Interviewer: The target is a two-component system response regulator protein from Enterobacterales.

Target sequence: MRRCVAGAARRRTAGAGSGGINPREREVFDLLVKGDSVKEIAFKLDLSHKTVHVHRANVLGKLQCHSTIELVHFALDHQLLTGH

Starting minibinder: NKAEKYEKKKEKMEEEFKKMKKDYEKFFGSEGFKKKFEEGEKKFRKKANELILDPELTDEEYDEKFLDLLWDFDKELIKAAGNYEKLLEKLRQ

A model of the two together, with the target as the first chain:
Amino acid sequence: MRRCVAGAARRRTAGAGSGGINPREREVFDLLVKGDSVKEIAFKLDLSHKTVHVHRANVLGKLQCHSTIELVHFALDHQLLTGH
Amino acid sequence: NKAEKYEKKKEKMEEEFKKMKKDYEKFFGSEGFKKKFEEGEKKFRKKANELILDPELTDEEYDEKFLDLLWDFDKELIKAAGNYEKLLEKLRQ
């Protein structure tokens, strides 16, 4: 099973029917790549640990990643495209 | 059955650590990183085994604590790689 390689063509971004990271998931994504822990994210967003893990799992699943380093790499590739 | 459930958890733990090893080796190379990865892996495997053997955890509690553990391991690996600040800088640009 392929992970989140530079497969941007498989992305279902803005306007896609069911994909896409919602705003709360995007907040979790941003804090994840900054290196925040589950506890720090839960505190900053006023969420339970369980809820933060759900959002992380959704972000990982939607991007087909399984680790934080893959998310960081994905974010890096996305920044390099600049056509955001 | 409990024995099958524990064996499946252990198998999944091994798969997750193997995937993480591959990912980090891809980004940071294997030589300079290997020693730090092995030291960190020992520590987190010990904690993971403690979770697997804990009879008081529900499946949901186990899943949450295992995800916390993987998250902590992710952070330790990025930090050990020595390029963490450079990666963060690129994300800001």

Designer: All structures and binding outcomes here are computed, not measured.

Interviewer: The first mutant changes the binder's Glu38 to Lys and Lys75 to Ala. What do the original residues touch, and what happens?

Designer: Their contacts are unknown, since the starting design can't be placed reliably on the target. The mutant is predicted to bind far more tightly and becomes the parent sequence, the base for further mutations. Ala75, in helix 3, rests against target Gly35 and Ser37, while Lys38, in helix 2, makes no lasting contact. A small side chain may let helix 3 approach that target loop, though either mutation could contribute.

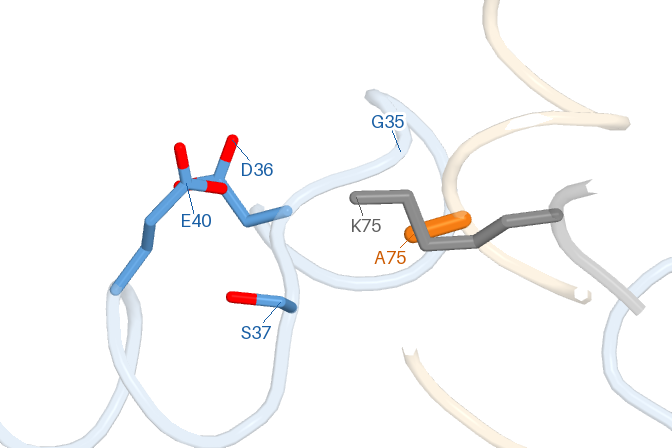
Lys75 to Ala near target Gly35, Asp36 and Ser37, with the old side chain gray, the new one orange and target residues blue. Throughout, dashed lines are the polar contacts of just the one model drawn; a bond that most other predictions lack is treated as absent in the text.

Interviewer: What about Trp71 to Leu with Asp74 to His?

Designer: In helix 3, Trp71 lies against target Val38, Val52, His53 and Arg56, while Asp74 forms a salt bridge with target Arg56 and a hydrogen bond with Thr68. Predicted binding is weaker, so the parent sequence stays. No reliable pose emerges, perhaps because both the large ring and the negative charge are gone.

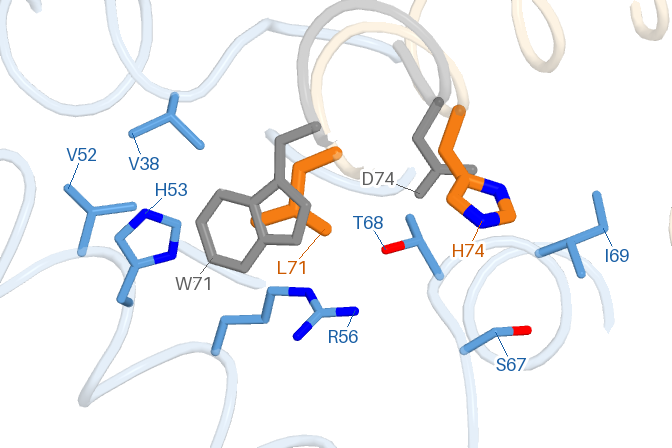
Trp71 to Leu and Asp74 to His, with target Val38, Arg56 and Thr68.

Interviewer: And Phe27 to Glu with Trp71 to Arg?

Designer: Phe27, in helix 1, touches target Ile69, Glu70 and His73, and Trp71 covers the patch around target Val38. This mutant is predicted to bind far more weakly. It has no dependable placement, plausibly because charged side chains suit these partly hydrophobic surfaces poorly.

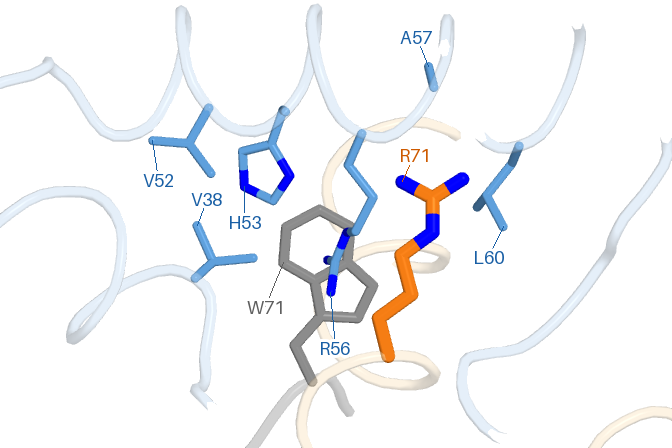
Trp71 to Arg beside target Val38, Val52, His53 and Arg56.

Interviewer: How do Gly82 to His and Lys86 to Glu fare?

Designer: Neither original residue, both in helix 3, has a steady partner. The pair is predicted to bind more tightly and is carried forward. His82 hydrogen-bonds to the backbone of target Val33 and leans on Lys34 beside it, while Glu86 stays free. That suggests the histidine extends the interface, although its effect isn't isolated.

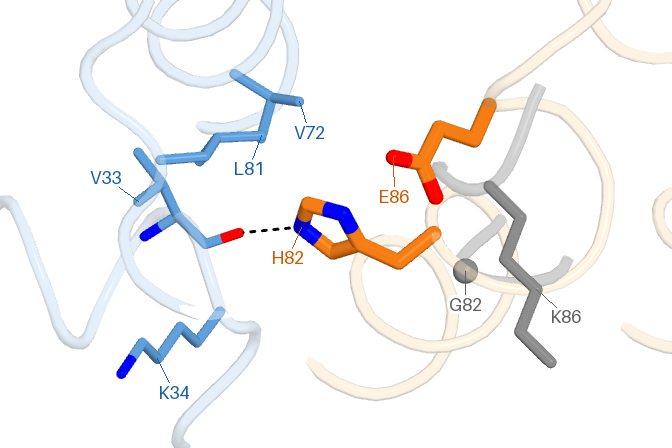
Gly82 to His and Lys86 to Glu, with target Val33 and Lys34.

Interviewer: What happens with Asp74 to Gln and Glu89 to Ala?

Designer: Here Asp74 hydrogen-bonds to target Thr68, and Glu89 is off the interface. The prediction is weaker binding, so neither is kept. Gln74 only grazes target Arg56 and Thr68, and the binder's Ile78 loses target Ile69. The longer, neutral amide may fit this polar spot less well.

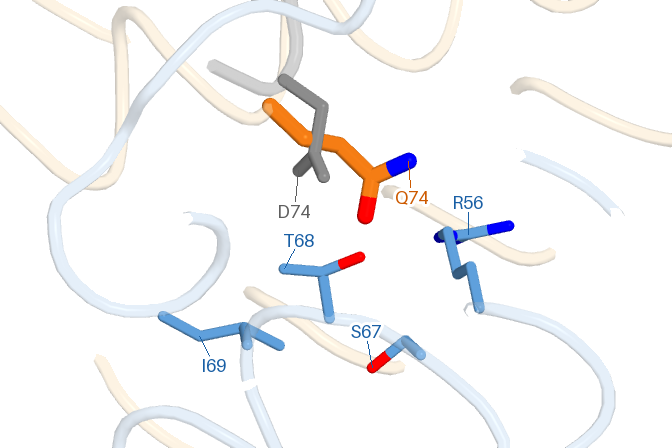
Asp74 to Gln near target Arg56 and Thr68.

Interviewer: Suppose Glu89 to Ala comes with Phe27 to Tyr instead?

Designer: Phe27 now touches target Ile69, and Glu89 still has no partner. This mutant is predicted to bind more tightly and becomes the parent sequence. Tyr27 keeps that packing and adds a hydrogen bond to target His73, a plausible benefit of its hydroxyl, while Ala89 makes no stable contact. Elsewhere, the binder's Glu60 gains a salt bridge with target Lys50, and its Glu85 meets target Leu76.

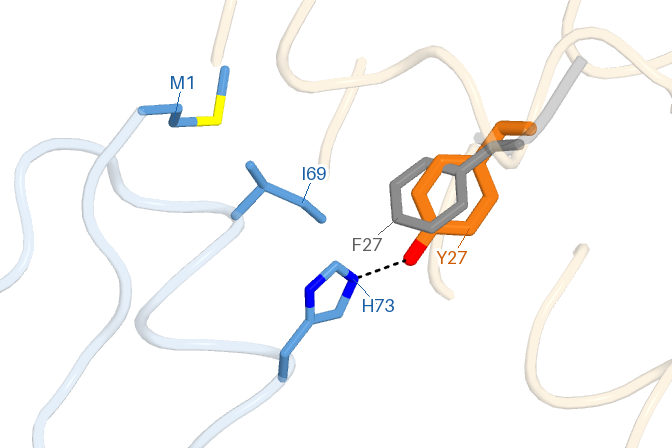
Phe27 to Tyr beside target Ile69 and His73.

Interviewer: What about Tyr62 to Phe and Leu67 to Ala?

Designer: Both are in helix 3, where Tyr62 has no steady contact and Leu67 presses on target His53. Tighter binding is predicted, and both join the parent sequence. Phe62 stays off the target and Ala67 only brushes that histidine, so these contacts don't explain the gain.

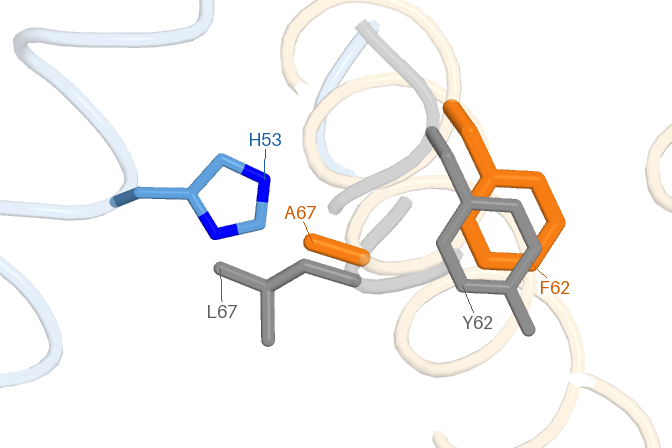
Leu67 to Ala and Tyr62 to Phe, with target His53.

Interviewer: And Trp71 to Val with Ile78 to Val?

Designer: Trp71 now nestles among target Leu32, Ser37, Val38, Ile41, Val52, His53 and Arg56, and hydrogen-bonds to the backbone of Asp36. The binder's Ile78 touches target Gly35, Thr68, Ile69 and Val72. The mutant is predicted to bind more weakly. Val71 retains only target Val38, His53 and Arg56, and Val78 loses target Ile69. The valines probably underfill these sites, even though the binder's Asp72 gains a hydrogen bond to the backbone of target Val38.

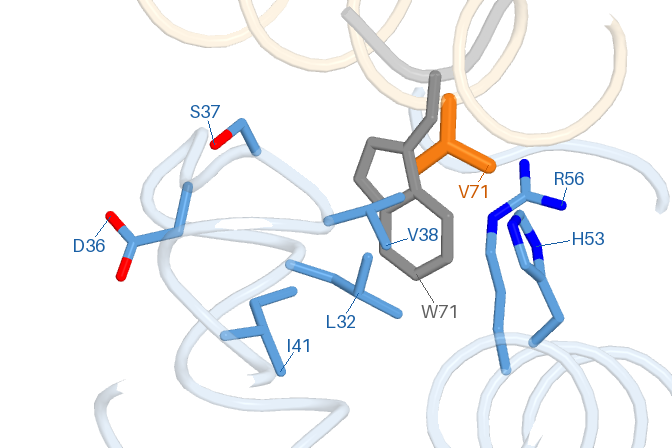
Trp71 to Val among target Leu32, Asp36, Val38 and Ile41.

Interviewer: What comes of Lys19 to Ser with Asp74 to Gln?

Designer: Lys19, in helix 1, is off the interface, while Asp74 pairs with target Arg56 and Thr68. Binding is predicted to weaken. Gln74 keeps the hydrogen bond to the threonine but lacks the salt bridge, so charge may matter. Helix 1 also trades contacts: Tyr24 and Tyr27 leave target Ile69, Asp23 engages target Ser67 and Ile69, and Tyr27 switches from target His73 to Glu70.

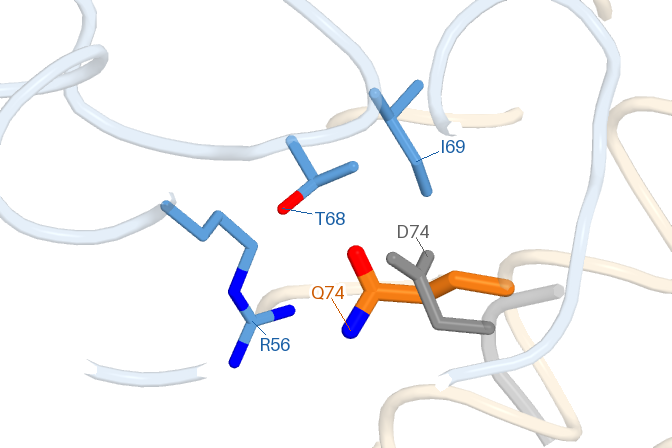
Asp74 to Gln with target Arg56, Thr68 and Ile69.

Interviewer: How about Asp23 to Lys with Trp71 to Val?

Designer: Asp23 skims target Ser67 and Ile69, and Trp71 fills its pocket around target Val38. This one is predicted to bind far more weakly. Lys23 rests on target Ser67, and Val71 again gives up much of the pocket. That probably accounts for part of the drop, and the charge reversal may add to it.

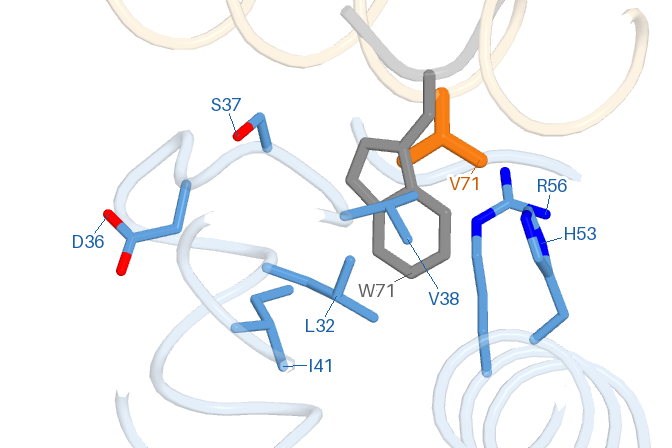
Trp71 to Val near target Val38, His53 and Arg56.

Interviewer: What do Ala75 to Leu and Lys79 to Met do?

Designer: Ala75 lightly touches the target loop from Gly35 to Ser37, and Lys79 lies on that glycine. Predicted binding is much weaker. Leu75 presses against the loop, Met79 loses contact, and the binder shifts. It gains contacts near its C terminus, but His82 loses its hydrogen bond and Ile78 leaves target Gly35. Leucine may be too bulky for so close an approach.

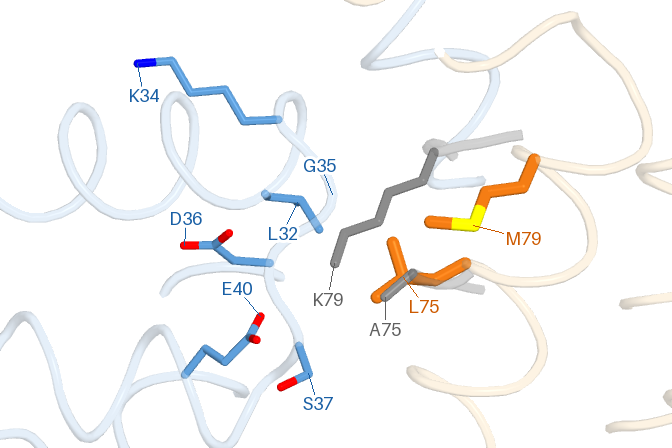
Ala75 to Leu and Lys79 to Met beside target Gly35, Asp36 and Ser37.

Interviewer: And Ala81 to Gln with Glu85 to Asp?

Designer: Ala81 just reaches target Ile69, and Glu85 lies against target Leu76. The pair is predicted to bind more weakly. Gln81 packs against that isoleucine and Lys79 gains a salt bridge with target Glu40, but Asp85 loses contact, perhaps being too short. Added contacts evidently don't guarantee a gain.

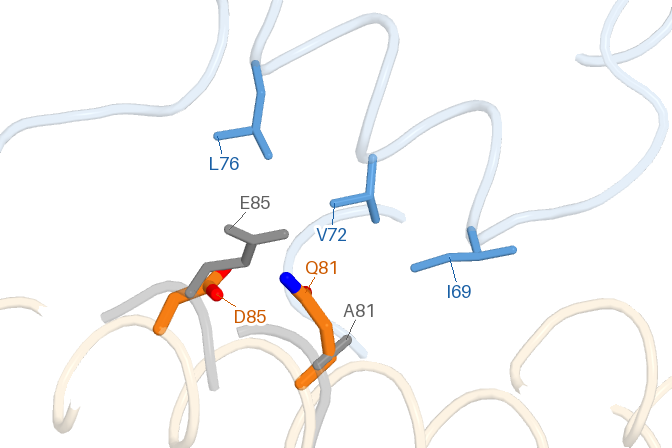
Ala81 to Gln and Glu85 to Asp, with target Ile69, Val72 and Leu76.

Interviewer: What about Asp68 to Trp and Glu85 to Gln?

Designer: Asp68, in helix 3, touches target Val38 and hydrogen-bonds to His49 and His53, while Glu85 meets target Leu76. Far weaker binding is predicted. Trp68 rests on target His49 without those bonds, Gln85 disengages, and Trp71 loses target Asp36, Ser37 and Ile41. The added bulk may disturb the neighboring pocket.

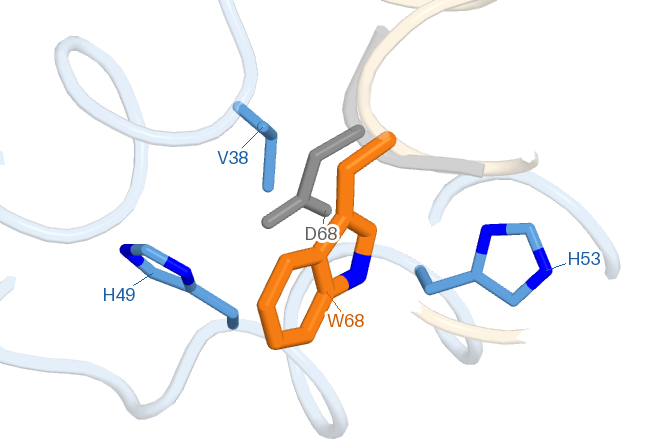
Asp68 to Trp near target Val38, His49 and His53.

Interviewer: How does Ile78 to Leu with Glu85 to Val turn out?

Designer: Ile78 sits among target Gly35, Thr68, Ile69 and Val72, and Glu85 on target Leu76. The mutant is predicted to bind much more weakly. Val85 keeps its partner, but Leu78 trades target Gly35 and Thr68 for Val33, the binder moves, and Tyr27 loses its hydrogen bond. Side-chain shape may matter at position 78 as well as hydrophobicity.

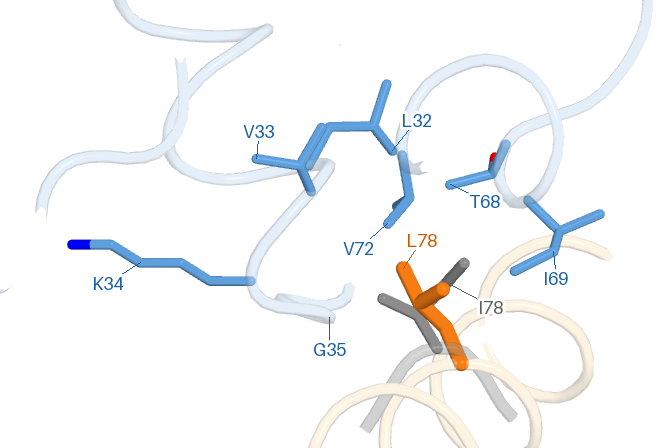
Ile78 to Leu among target Val33, Gly35, Thr68, Ile69 and Val72.

Interviewer: And Tyr27 to Ile with Lys79 to His?

Designer: Tyr27 touches target Ile69 and hydrogen-bonds to His73, while Lys79 contacts target Gly35. Predicted binding falls sharply. Ile27 touches both partners but cannot make the hydrogen bond. His79 adds one to the glycine's backbone, which apparently doesn't compensate.

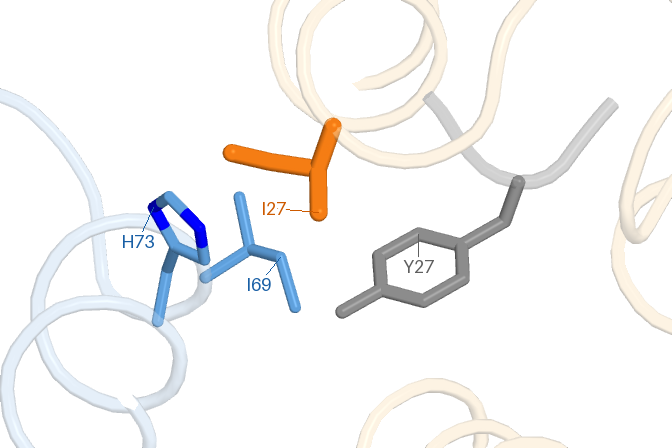
Tyr27 to Ile near target Ile69 and His73, with the old binder laid onto the new pose.

Interviewer: What of Tyr27 to Trp with Ala75 to Thr?

Designer: Tyr27 has those same partners, and Ala75 skims the loop at target Gly35. This mutant is predicted to bind far more weakly. Trp27 packs without the hydrogen bond. Thr75 presses on the glycine, Ile78 leaves it, and His82 loses its backbone bond. Those last losses echo the Leu75 mutant, suggesting crowding.

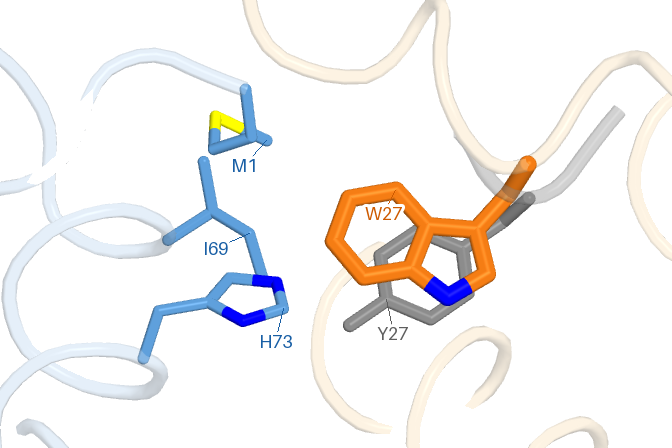
Tyr27 to Trp beside target Ile69 and His73.

Interviewer: What happens with Ile78 to Lys and Glu85 to Asn?

Designer: Ile78 occupies the patch around target Ile69, and Glu85 reaches target Leu76. Binding is predicted to be much weaker. Lys78 hydrogen-bonds to target Thr68 and keeps Val72, but loses Gly35 and Ile69. The binder's Asn85 merely grazes target Val72, and His82 on the binder loses its hydrogen bond. A charge probably suits this largely nonpolar patch poorly.

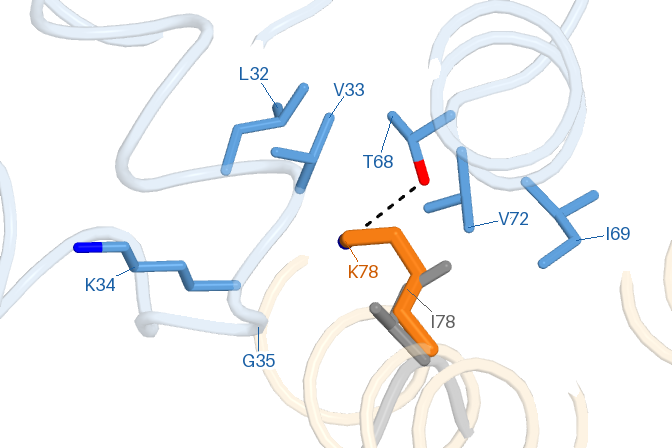
Ile78 to Lys near target Thr68, Ile69 and Val72.

Interviewer: How about Asp68 to Ser and His82 to Asn?

Designer: Asp68 bonds to target His49 and His53, while His82 bonds to the backbone of target Val33 and touches target Leu81. The pair is predicted to bind far more weakly. Ser68 only brushes target Val38, Asn82 keeps just the backbone bond, and Asp74 loses its salt bridge. Serine is likely too short to span the target's histidines, though the lost packing may also count.

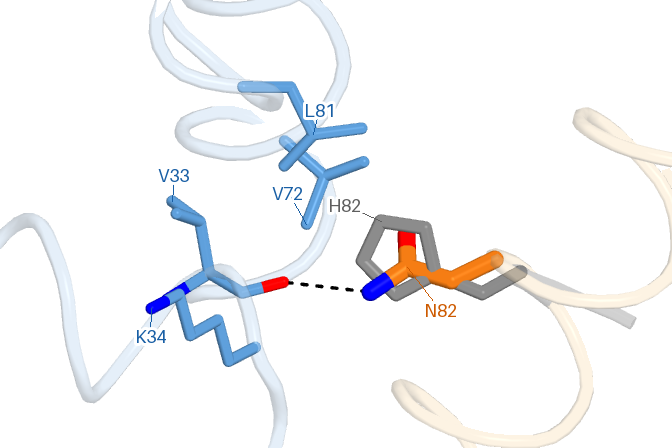
His82 to Asn with target Val33, Lys34 and Leu81.

Interviewer: And Asp23 to Phe with Ala67 to Ser?

Designer: Asp23 lightly contacts target Ser67 and Ile69, as the binder's Ala67 does target His53. Much weaker binding is predicted. Phe23 lies against target Met1 and Ser67, the new serine still skims the histidine, and the binder's Lys26 gains target His73. These contacts offer no clear reason for the drop.

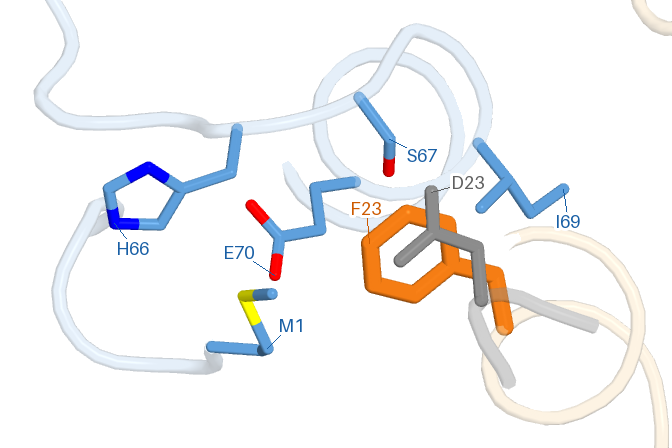
Asp23 to Phe near target Met1, Ser67 and Ile69.

Interviewer: Which design comes out best overall?

Designer: The parent sequence carrying Phe27 to Tyr, Glu38 to Lys, Tyr62 to Phe, Leu67 to Ala, Lys75 to Ala, Gly82 to His, Lys86 to Glu and Glu89 to Ala. It is predicted to bind far more tightly than the start, with a confidently modelled interface.

Final sequence: NKAEKYEKKKEKMEEEFKKMKKDYEKYFGSEGFKKKFKEGEKKFRKKANELILDPELTDEEFDEKFADLLWDFDAELIKAAHNYEELLAKLRQ

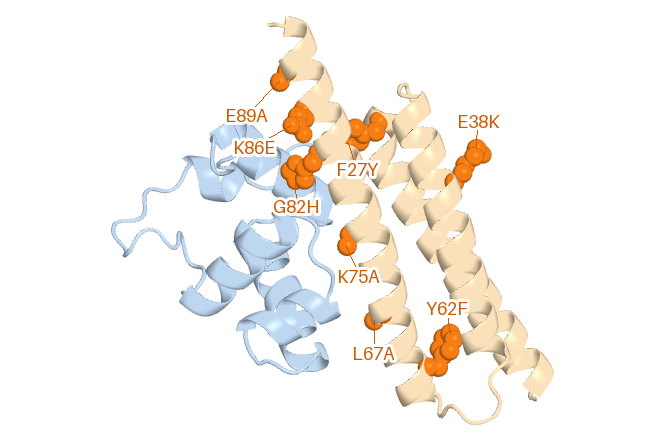
The final complex, with the target pale blue, the binder pale orange and side chains that differ from the start as orange spheres.

Interviewer: So what does this target want from a binder?

Designer: The mutations come in pairs, so individual preferences are inferred. The predictions favor an interface carried mainly by helix 3, with tryptophan at 71 filling the pocket around target Val38 and isoleucine at 78 against target Ile69 and Val72. They favor aspartate at 68 for target His49 and His53, and at 74 for target Arg56 and Thr68.

Further along, they favor a small alanine at 75 and lysine at 79 by the loop at target Gly35, histidine at 82 bonding to the backbone of target Val33, and glutamate at 85 reaching target Leu76. From helix 1, Tyr24 and Tyr27 cover target Ile69, with Tyr27 also bonding to target His73.

The predictions argue against shrinking or charging the hydrophobic anchors, swapping Ile78 even for leucine, enlarging position 75, or replacing the aspartates at 68 and 74, and possibly 23. New contacts elsewhere don't appear to make up for disturbing this core.